# Fitting a nanobody to a charged helix on S-adenosylmethionine decarboxylase

How do you grip a surface where acidic, basic and greasy side chains sit side by side? That is the problem posed by this site on S-adenosylmethionine decarboxylase from Hyphomicrobiales, made up of a helix and the neighboring loop and strand. Its charged groups are comfortable in water, and a binder that covers them has to offer something in return.

Target sequence: MKFVNEGEFRVRQLFVDAYGCNMDLSDVDKIAAVAERGILSVGAQIRNRATEYFQPHGATIVYILAESHVIITTWPEYKYAAIDVLLCNLSMDPRRVSEEVIKLLSPSDINEQLIDRLIYTEGQNLESSQKMFEGAAE

Starting nanobody (VHH): EVKLVESGGGLVQPGGSLRLSCAASGSIFIFNLMGWYRQTPGKQRDLVADILSDGDTFYGDSVKGRFTISRDNTKNTVYLQMNSLKPEDTAVYYCYGSLKAGNLYWGQGTQVTVSS

Numbering runs sequentially along each chain, without an antibody scheme. Every structure and binding verdict here comes from computation, with no experiment behind it. Each variant is made from the best design so far, called the parent, and compared with it.

## L52Y+F58D+S98N

Q: In the binder, L52 rests against target K30, F58 lies on target R37, and S98 hydrogen-bonds to target E36 and R49. Would ordering L52Y+F58D+S98N give me a better binder?

A: No, it is predicted to be far worse. The model cannot place the variant reliably, and the three edits cannot be judged separately.

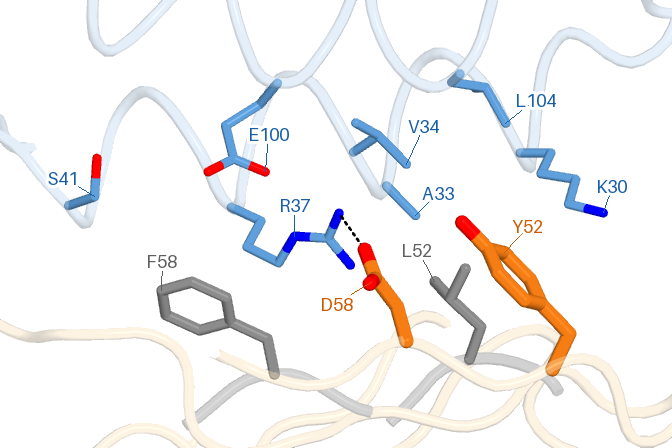
L52Y and F58D near target K30, A33 and R37, with old side chains gray, new ones orange and target residues blue. In every panel, a dashed line is a polar contact in that particular model; some don't hold up in repeat predictions, and the text doesn't count them.

## F58E+Y96P+A101V

Q: Binder F58 touches target R37, binder Y96 touches target L40, and binder A101 has no consistent partner. How does F58E+Y96P+A101V bind compared with the parent?

A: More weakly, by prediction, and with no dependable binding geometry. Proline may distort the backbone at the base of CDR3, though the other edits could contribute.

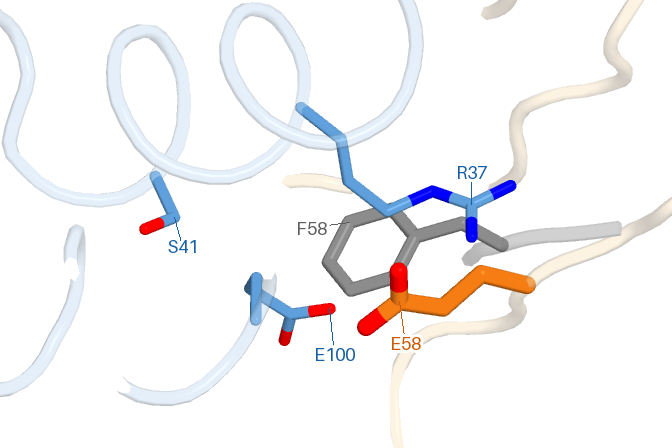
F58E beside target R37, S41 and E100.

## D56L

Q: D56, in CDR2, forms a salt bridge with target R37. Is my colleague right that D56L binds more poorly than the parent?

A: Yes, predicted binding is far poorer, and no clear complex emerges. Leucine resembles aspartate in shape but has no charge, suggesting that an acid matters beside this basic patch.

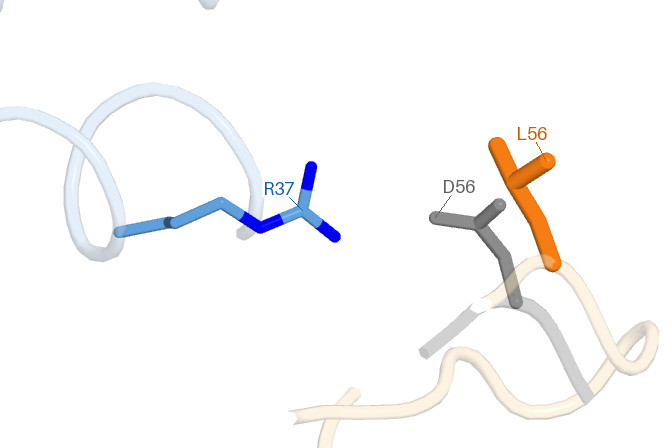
D56L beside target R37.

## D54N+Y96S+S98D

Q: Binder D54 pairs with target K30, while in CDR3, Y96 contacts target L40 and S98 bonds to target E36 and R49. Will the target be bound less tightly after D54N+Y96S+S98D?

A: Yes, far less tightly in the model, which leaves the placement uncertain. Possible causes include a lost charge, a lost ring and a new acid near target E36.

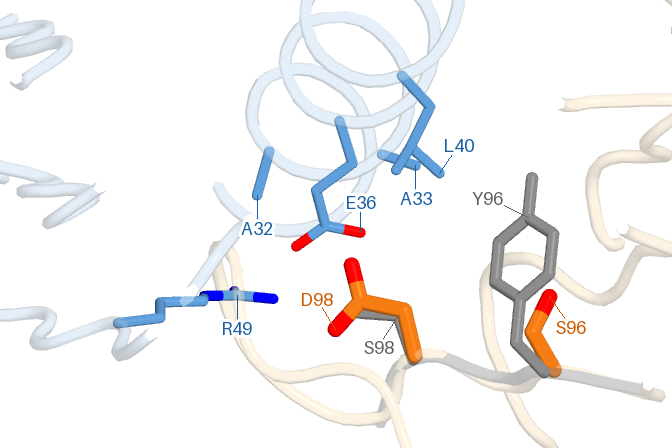
S98D and Y96S, laid onto the parent's pose, near target E36, L40 and R49.

## D56E

Q: D56E lengthens the binder acid that pairs with target R37. I need a binder at least as good as the parent, so does it clear that bar?

A: Yes, it is predicted to roughly match the parent, although it is not carried forward. E56 forms its salt bridge with target K30 instead. Set beside D56L, this suggests that keeping the charge matters more than which partner it finds.

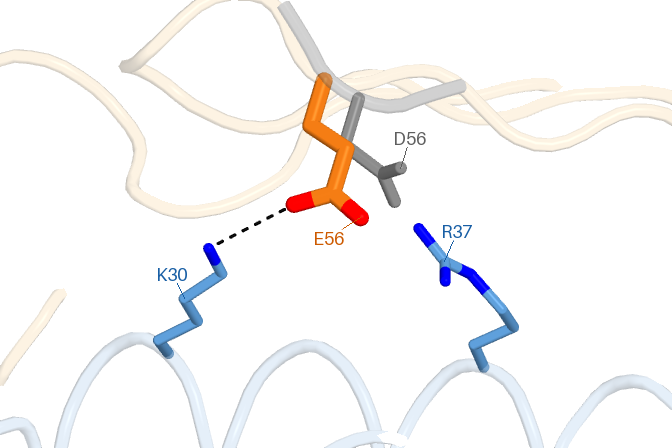
D56E with target K30 and R37.

## L33V+D50R+D54S

Q: Binder L33 sits on target A33, and the CDR2 acids D50 and D54 pair with target R37 and K30, respectively. Would ordering L33V+D50R+D54S get me a better binder?

A: No, expect a far worse one. No reliable complex is found. Removing both acids and pointing an arginine toward target R37 plausibly turns attraction into repulsion, but no edit is isolated here.

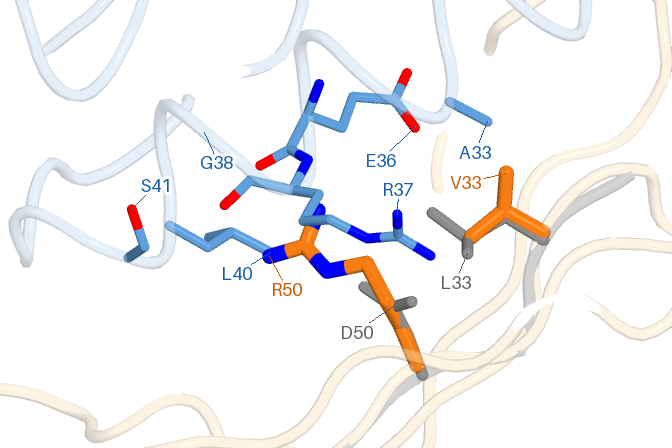
D50R and L33V, laid onto the parent's pose, near target A33, E36 and R37.

## G102M

Q: G102, in CDR3, only grazes target R49. How does G102M compare with the parent?

A: It is computed to bind far more weakly, with no settled position on the target. So faint a contact does not explain the loss. Perhaps the loop needs glycine's backbone freedom, or lacks room for methionine.

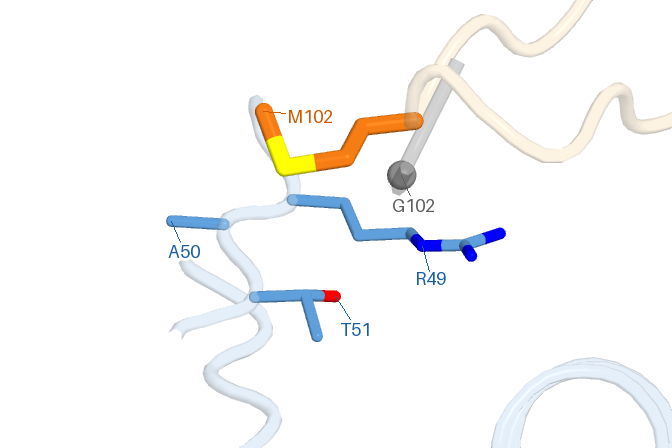
G102M near target R49, A50 and T51.

## Y96F

Q: Y96F removes the hydroxyl from the binder ring that leans on target L40. My colleague thinks it binds more poorly than the parent. Do you agree?

A: Yes, the prediction is plainly worse. The nanobody shifts, and F96 keeps no steady contact. Binder D56 switches from target R37 to K30, binder K100 stops resting on target D29, and binder L104 picks up target L40. The hydroxyl probably helps hold the ring in place.

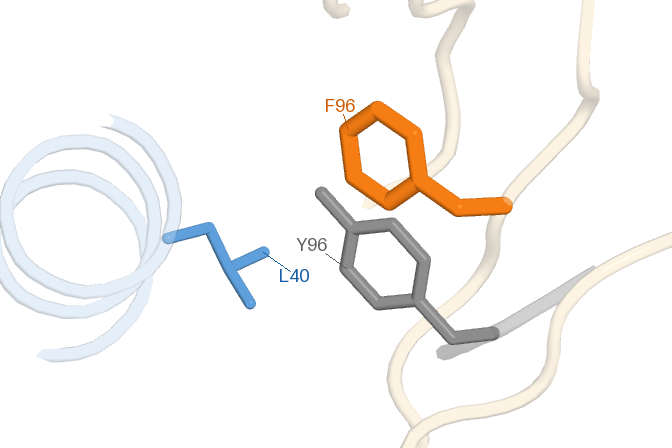
Y96F beside target L40.

## D50W

Q: Binder D50 makes a salt bridge with target R37. Will the target be held less tightly after D50W?

A: Yes, the modelled loss is large, and the bound arrangement is unresolved. Tryptophan both removes the charge and adds considerable bulk, and either could be responsible.

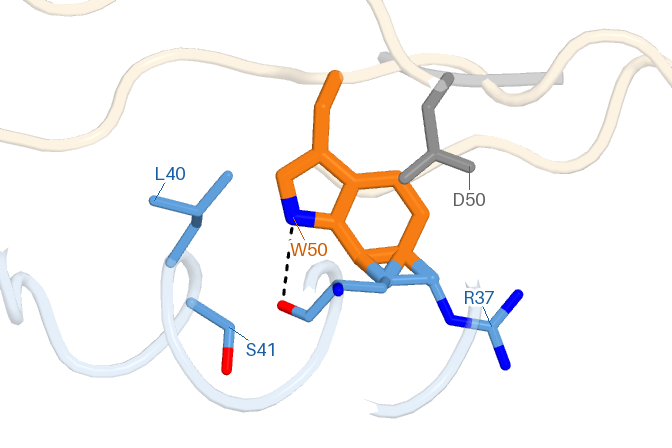
D50W near target R37, L40 and S41.

## D54T

Q: Binder D54 offers its negative charge to target K30. Is D54T at least as good as the parent?

A: No, it is predicted to fall short, and it does not dock convincingly. Threonine can hydrogen-bond but cannot form a salt bridge, so the charge pair probably contributes to the grip.

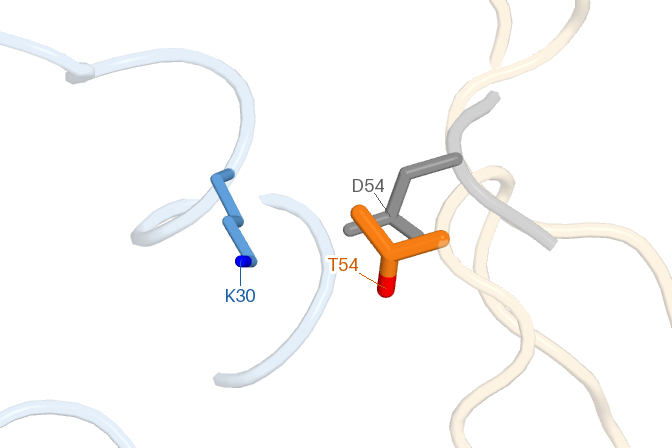
D54T beside target K30.

## D50E+Y96L+S98R

Q: On the binder, D50 pairs with target R37, Y96 covers target L40, and S98 bonds to target E36 and R49. Would ordering D50E+Y96L+S98R improve on what I have?

A: No, it is predicted to be much worse, with no trustworthy structure to inspect. The acid at position 50 survives, but its extra length, the missing ring or an arginine crowding target R49 could each hurt.

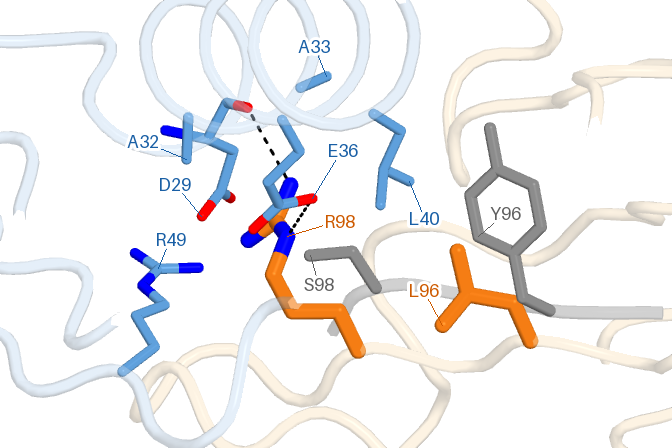
S98R and Y96L near target E36, L40 and R49.

## L104H

Q: L104, in the binder's CDR3, makes a nonpolar contact with target I46. How does L104H bind relative to the parent?

A: It is predicted to bind more tightly, and it becomes the new parent. H104 still lies against I46 and adds a hydrogen bond to that residue's backbone. This double role probably explains the gain, which comes even though binder D56 loses its salt bridge with target R37.

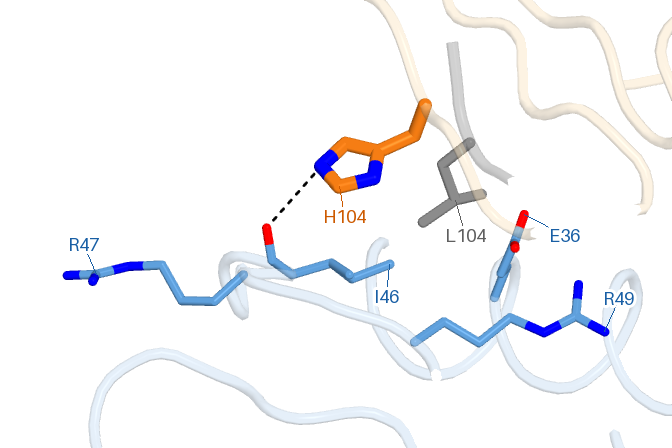
L104H with target E36, I46, R47 and R49.

## N32Y+K100R+A101P

Q: Binder N32 touches target D29 and hydrogen-bonds to its backbone. Binder K100 forms a salt bridge with D29 and uses its own backbone to bond to target R49, which binder A101 brushes. Is my colleague right that N32Y+K100R+A101P binds more poorly?

A: Yes, far more poorly in the prediction, and its position on the target is unclear. Tyrosine may be too large, arginine may fit differently, or proline may bend CDR3 away.

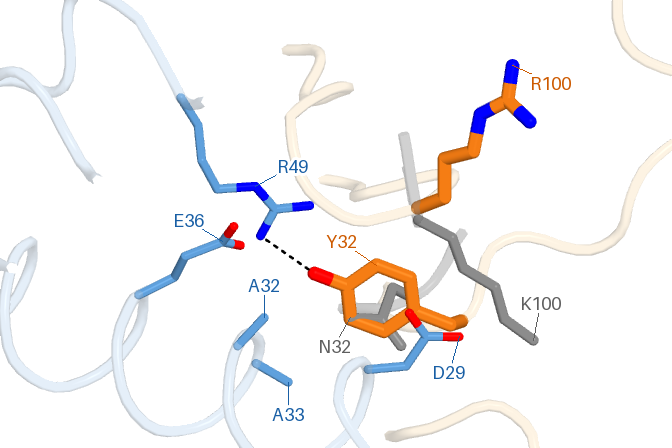
N32Y and K100R near target D29, A32, A33 and R49.

## N32I+L99F+A101S

Q: Binder N32 bonds to the backbone of target D29, while binder L99 and A101 only skim target R49. Will the target be bound less tightly after N32I+L99F+A101S?

A: No, predicted binding is about equal, so the parent stays. I32 gives up the hydrogen bond but nestles against target D29 and A33, and the F99 backbone bonds to target R49. Binder L33 and Y96 gain contact with target E36, while binder L52 loses target A33. The gains and losses may simply cancel.

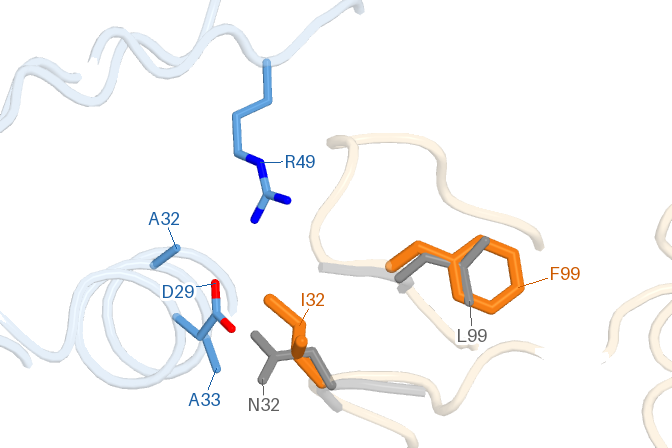
N32I and L99F with target D29, A32, A33 and R49.

## F29G+N32I+F58G

Q: In CDR1, F29 has no lasting target contact and N32 bonds to the backbone of target D29. In CDR2, F58 lies on target R37. Does F29G+N32I+F58G at least match the parent?

A: Yes, it is predicted to surpass it by a wide margin, and all three edits are kept. I32 fits against target D29, A32 and A33, G58 hardly reaches target R37, and G29 still has no steady partner. Binder L33 and Y96 gain contact with target E36, and binder S98 gains a hydrogen bond to target R49.

Isoleucine plausibly suits the two alanines, but N32I also appeared in a variant that only tied. The glycines may let the loops settle differently, although no edit is isolated and the contacts do not fully explain so large a gain.

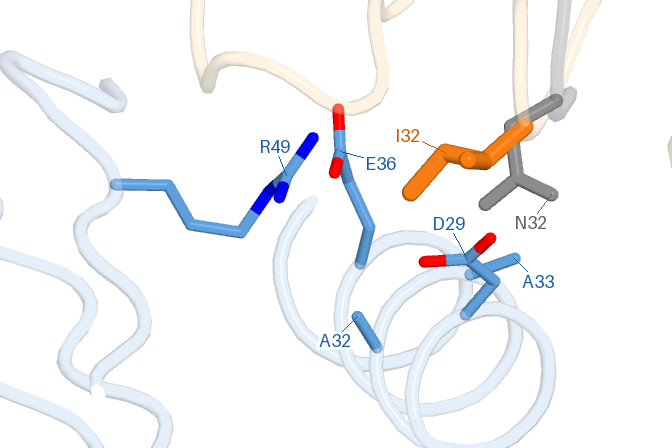
N32I near target D29, A32, A33 and E36.

## What this target wants

The best design overall is F29G+N32I+F58G+L104H, which has a confidently modelled interface and is predicted to bind far better than the start.

Final sequence: EVKLVESGGGLVQPGGSLRLSCAASGSIGIFILMGWYRQTPGKQRDLVADILSDGDTGYGDSVKGRFTISRDNTKNTVYLQMNSLKPEDTAVYYCYGSLKAGNHYWGQGTQVTVSS

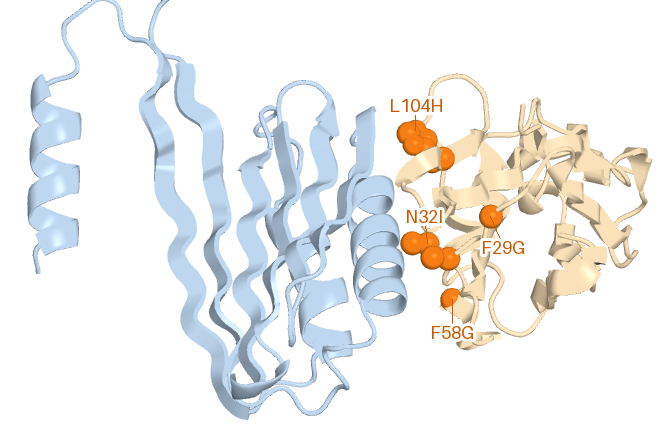
The final complex, with the target pale blue, the binder pale orange and side chains that differ from the start as orange spheres.

The predictions favor an acidic CDR2 facing the helix's basic residues. In the final design, binder D50 pairs with target R37, and binder D54 and D56 with target K30. Replacing any one with an uncharged residue weakens predicted binding, while glutamate is tolerated at 56.

Along the helix, the favored design supplies nonpolar surface through binder I32, L33, Y37 and L52. In CDR3, the predictions favor rings that both pack and hydrogen-bond: Y96 against target E36 and L40, and H104 against target I46. The small, polar binder S98 links target E36 and R49, binder K100 pairs with target D29, and the backbones of binder L99 and K100 also hold R49.

The predictions argue against removing the CDR2 charges, dropping the Y96 hydroxyl or putting methionine in place of G102. CDR3 prolines and S98 replacements also deserve caution, though they appear only alongside other edits. The binder's phenylalanines at 29 and 58 look dispensable, at least when removed together in a design carrying I32 and H104.